Nanobody substitutions against a Haemophilus pittmaniae UPF0250 protein

Target, UPF0250 protein HMPREF9952_0191: MATQQDYEKLKELMEFPTQLTFKVAGVNRENLAQDLISVVQRYVPGDYIPKEKRSSKGSYNSVSIDVLVNNFEQVETLYKELAKVDGVKMVI

Starting nanobody, numbered sequentially along the chain: EVQLVESGGGLVQAGGSLGLSCSASGLTFYLAFMGWYRQAPGKQREFVARILPQGKTDYADTVKGRFTISRDNAKNTVYLQMNSLKPEDTAVYYCSSLTFNKESYWGQGTLVTVSS

All structures here were computed, and every statement about binding rests on a prediction of interface quality rather than a measurement.

Design 1. K102→W changed a CDR3 lysine that packed against the target's helical Y7. The substitution was predicted to be deleterious. The complex could not be modelled with confidence, so the cause was uncertain, though a rigid indole may fit poorly where a flexible chain had lain.

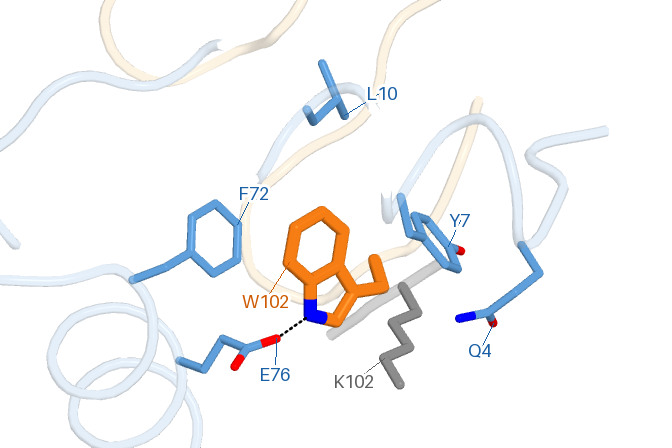
K102→W near target Q4, Y7 and L10, with the old side chain gray, the new one orange and target residues blue. Here and below, any dashes link polar atoms that lie close in one sampled model; some don't hold up in repeat predictions, and the text doesn't count them.

Design 2. S104→M replaced a CDR3 serine that had no consistent contact with the target. Predicted affinity was essentially unchanged. Methionine only grazed target T3 and D6, probably burying too little surface to matter.

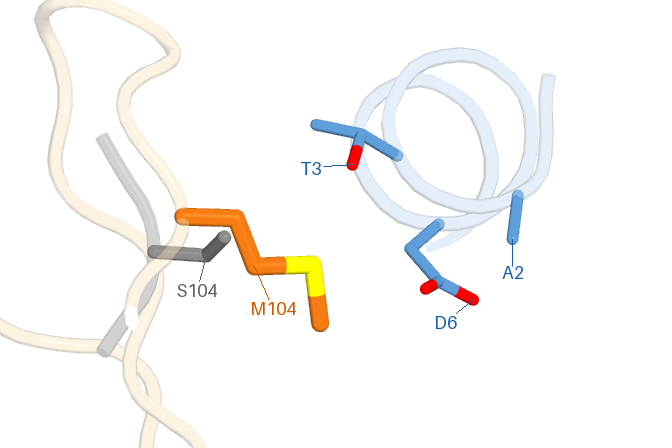
S104→M with target A2, T3 and D6.

Design 3. L98→F altered a CDR3 leucine resting on target D6, Y7 and L10. The result was a predicted loss. No reliable binding arrangement emerged, and crowding of the helix by the larger ring was only a possible explanation.

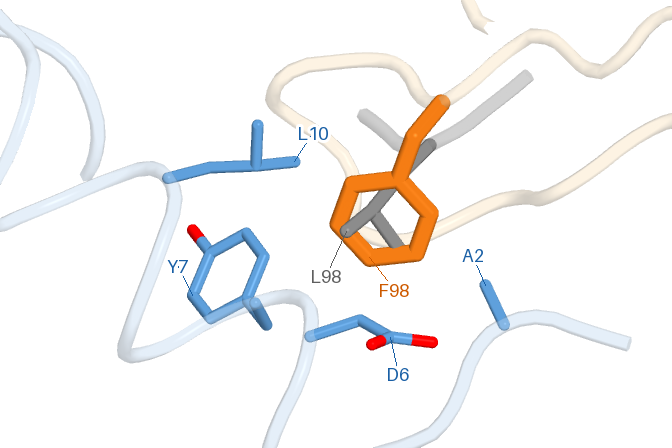
L98→F with target A2, D6, Y7 and L10.

Design 4. L98→Q changed the same leucine and its packing on D6, Y7 and L10. This was predicted to be neutral. Glutamine kept only the L10 contact, while binder Y30 gained packing on target I92 and hydrogen bonds to the backbones of K23 and I92. Those gains may have offset the lost packing, and position 98 seemed to tolerate polarity better than aromatic bulk.

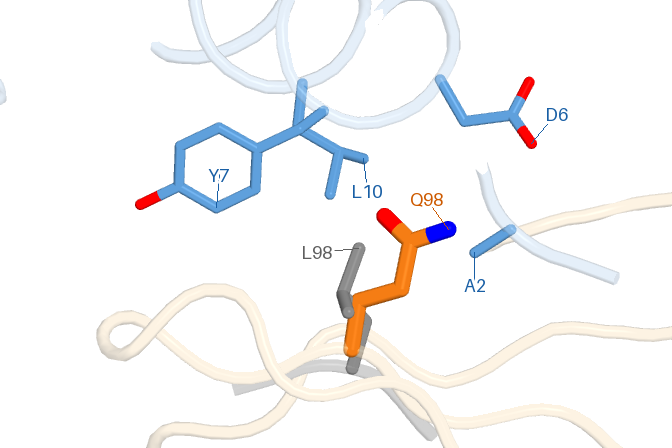
L98→Q beside target D6, Y7 and L10.

Design 5. F100→K replaced a CDR3 phenylalanine that packed on target M14, F72, V75 and Y79 and hydrogen-bonded through its backbone to Y7. Predicted affinity decreased sharply. The model gave no trustworthy placement, but putting a charge among these largely nonpolar side chains would be expected to carry a heavy desolvation cost.

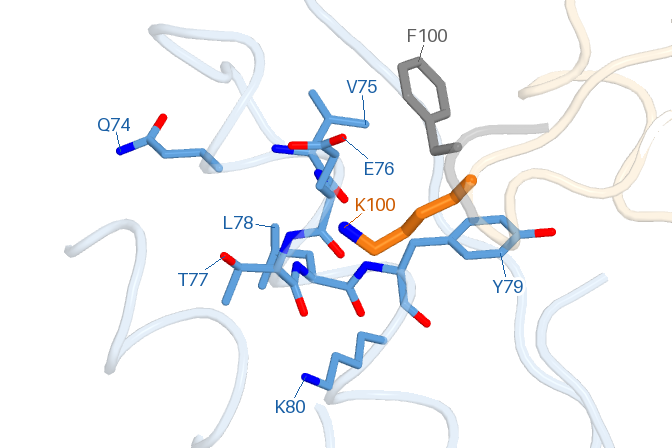
F100→K, laid onto the earlier design's pose, with target V75, E76 and Y79.

Design 6. S104→H returned to the CDR3 serine that lacked a steady partner. The prediction showed neither gain nor loss. Histidine packed on and hydrogen-bonded to target T3, and binder F100 picked up E76. Contacts so near the target's N-terminus may be too exposed to add much. The starting nanobody remained the incumbent.

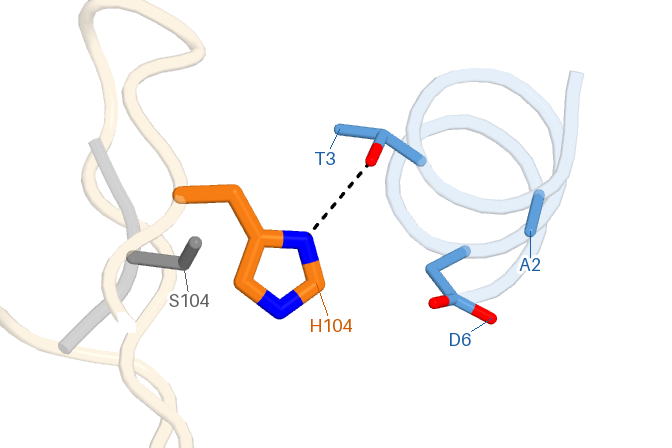
S104→H beside target A2, T3 and D6.

Design 7. T28→S removed a methyl group from a CDR1 threonine that packed on target Y79, V91 and I92 and hydrogen-bonded to Y79 and the V91 backbone. A large predicted gain made this design the incumbent. Serine kept all those interactions, while binder Y30 gained packing on T21 and L98 lost its contact with D6. These small shifts did not explain the size of the gain, although losing the branch may have let CDR1 settle more easily.

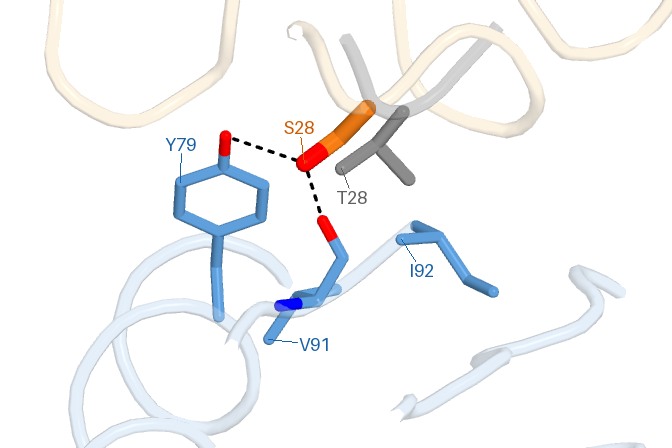
T28→S with target Y79, V91 and I92.

Design 8. S28→P replaced the new serine, which had the same packing and hydrogen bonds to Y79 and V91. It was predicted to be neutral relative to the incumbent, so serine stayed. Proline kept the packing without either hydrogen bond, binder L98 regained D6, and W106 reached target M1. A compact shape appeared to matter more here than a hydroxyl.

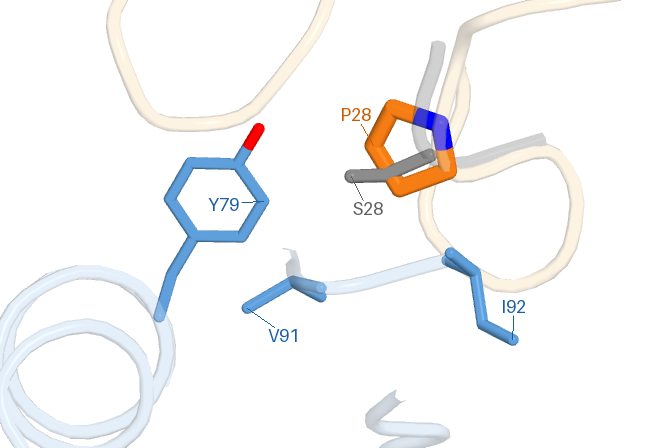
S28→P beside target Y79, V91 and I92.

Design 9. L52→M changed a CDR2 leucine lying against target L13 and M14. Predicted affinity decreased. Methionine contacted L10 and L13 but left M14, and binder Q54 lost its hydrogen bonds to T18 and the E15 backbone. Branched leucine may have been better at holding CDR2 in position for those bonds.

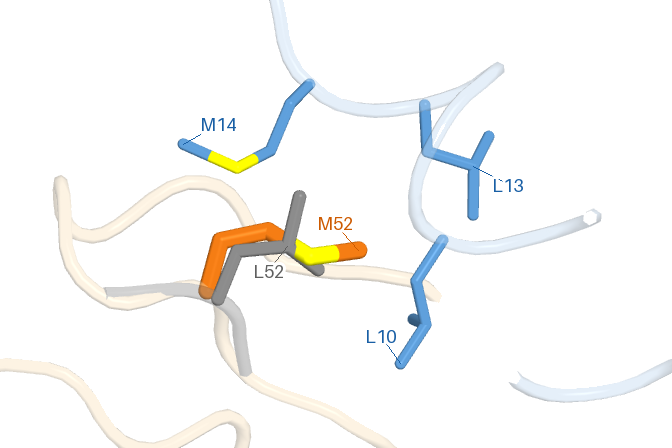
L52→M with target L10, L13 and M14.

Design 10. K56→I replaced a CDR2 lysine that formed a salt bridge with target E15 and a hydrogen bond to the L13 backbone. Predicted affinity held steady, and the incumbent was kept. Isoleucine simply packed on E15. The polar interactions probably contributed little on balance, as is common when water competes for them.

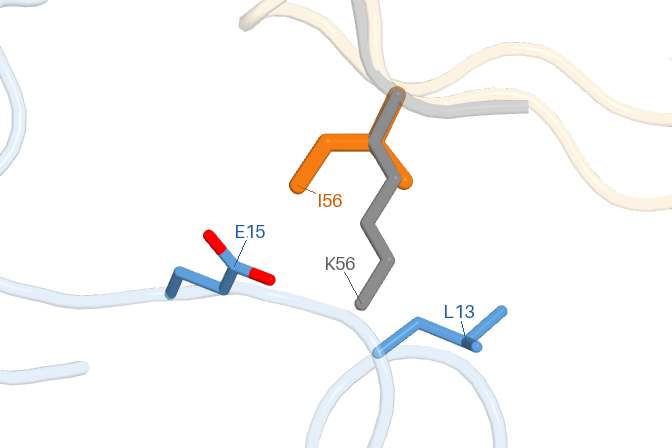
K56→I with target L13 and E15.

Design 11. R50→M altered a CDR2 arginine that had formed a salt bridge with target D6 in the starting model but only brushed K9, L10 and L13 in the incumbent. The substitution was predicted to be deleterious. Methionine packed on L10 and binder W106 reached M1, but Q54 lost its hydrogen bond to T18. Arginine may have supported the CDR2 geometry or offered a useful charge near D6; the contacts did not settle which.

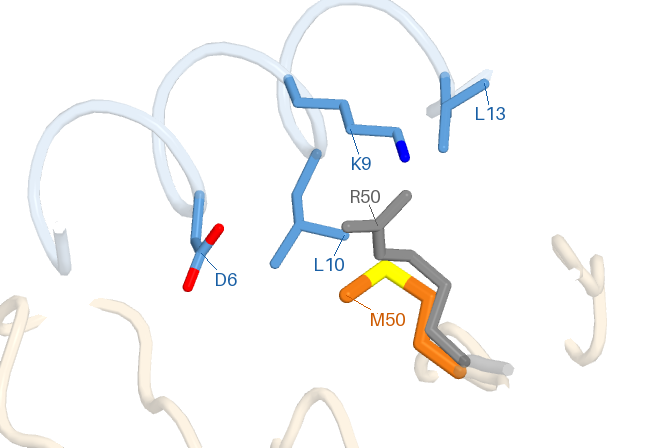
R50→M with target D6, K9, L10 and L13.

Design 12. Y30→G removed a CDR1 side chain that packed on the target's strand residues T21 and K23. The predicted effect was neutral, and tyrosine stayed. Glycine made no persistent contact, suggesting that the ring had contributed little despite touching the strand.

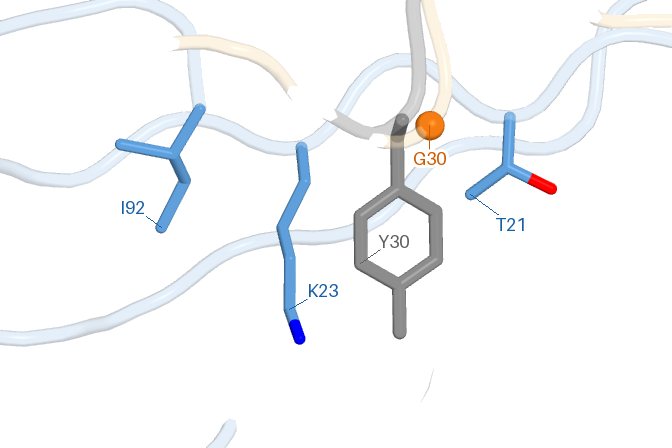
Y30→G with target T21, K23 and I92.

Design 13. F100→N revisited the phenylalanine that packed on target M14, F72, V75 and Y79 and made a backbone hydrogen bond to Y7. A predicted loss followed. Asparagine retained only Y79. Binder R50 and P53 gained packing on L10 and M14, respectively, but L31 lost L20 and N101 lost Y79. A short polar amide was probably a poor match for this hydrophobic site.

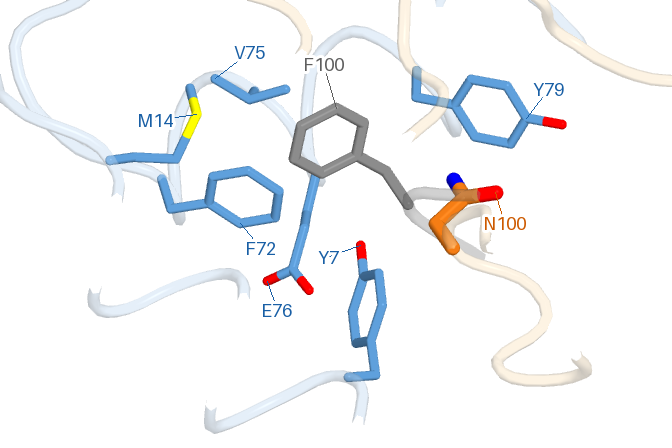
F100→N with target Y7, M14, F72, V75 and Y79.

Design 14. L31→V shortened a CDR1 leucine that touched target L20, F22 and Y79. This lowered predicted affinity. Valine kept F22 and Y79 but no longer reached L20, and binder Q54 lost its hydrogen bonds to T18 and the E15 backbone. Leucine's extra length seemed necessary to meet the strand fully.

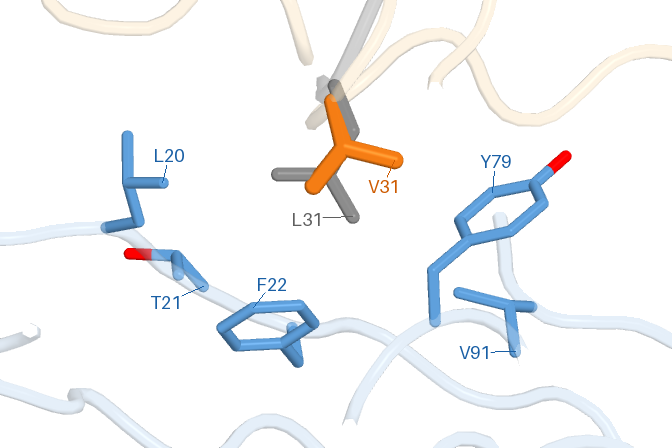
L31→V with target L20, F22 and Y79.

Design 15. F100→L again changed the phenylalanine seated against target M14, F72, V75 and Y79, with its backbone bond to Y7. The substitution was predicted to be strongly beneficial, and the design became the incumbent. Leucine packed on Y7, F72 and Y79, giving up M14, V75 and the hydrogen bond. Binder F33 gained K11, R50 gained L10 and P53 gained M14, while S28 lost its packing and hydrogen bond with Y79. Unlike lysine or asparagine, leucine kept the position nonpolar, and its smaller size may have let the surrounding loops sit closer.

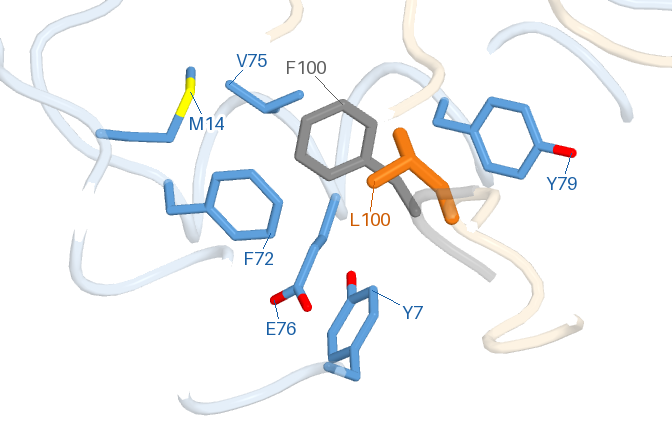
F100→L with target Y7, M14, F72, V75 and Y79.

Design 16. S28→N replaced a serine that now packed on target I92 and hydrogen-bonded to the V91 backbone. Against the incumbent, this was a predicted loss. Asparagine packed on Y79, V91 and I92 and bonded to the backbones of V91 and I92, while binder F33 lost K11. The added contacts did not account for the decline, though the larger side chain may have shifted CDR1 unfavorably.

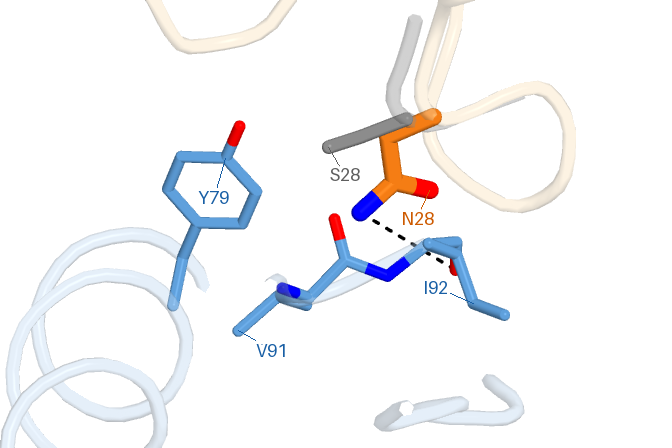
S28→N with target Y79, V91 and I92.

Design 15, carrying T28→S and F100→L, was the best overall, with a confidently modelled interface and a large predicted gain over the start.

Final sequence: EVQLVESGGGLVQAGGSLGLSCSASGLSFYLAFMGWYRQAPGKQREFVARILPQGKTDYADTVKGRFTISRDNAKNTVYLQMNSLKPEDTAVYYCSSLTLNKESYWGQGTLVTVSS

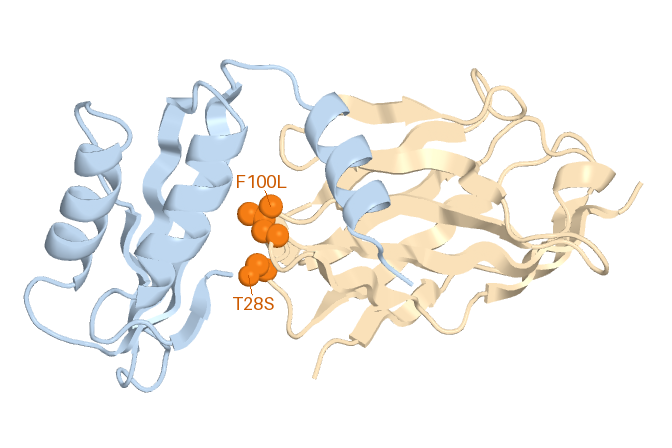
The final complex, with the target pale blue, the binder pale orange and the side chains that differ from the start as orange spheres.

For this target, the predictions favored well-fitted, medium-sized hydrophobic side chains at the center of the interface. Leucine was preferred at binder position 100 against target Y7, F72 and Y79, at 31 against L20 and F22, and at 52 against L13 and M14. Binder F33 covered target L10, K11, M14 and F72 in the final model, but was never varied. Position 28, beside the target's C-terminal V91 and I92, favored a compact residue, serine or proline.

The predictions also favored keeping R50 and K102, and either leucine or glutamine at 98. Binder Q54 was not substituted, but its hydrogen bond to target T18 disappeared in several designs with lower predicted affinity, so it appeared worth preserving. Positions 30, 56 and 104 tolerated the substitutions tried without predicted benefit. The changes to avoid were a charged or polar residue at 100, aromatic bulk at 98 or 102, shortening at 31, methionine at 50 or 52, and asparagine at 28. Extra contacts alone were a poor guide, since both large predicted gains came from making a side chain smaller while keeping its chemical character.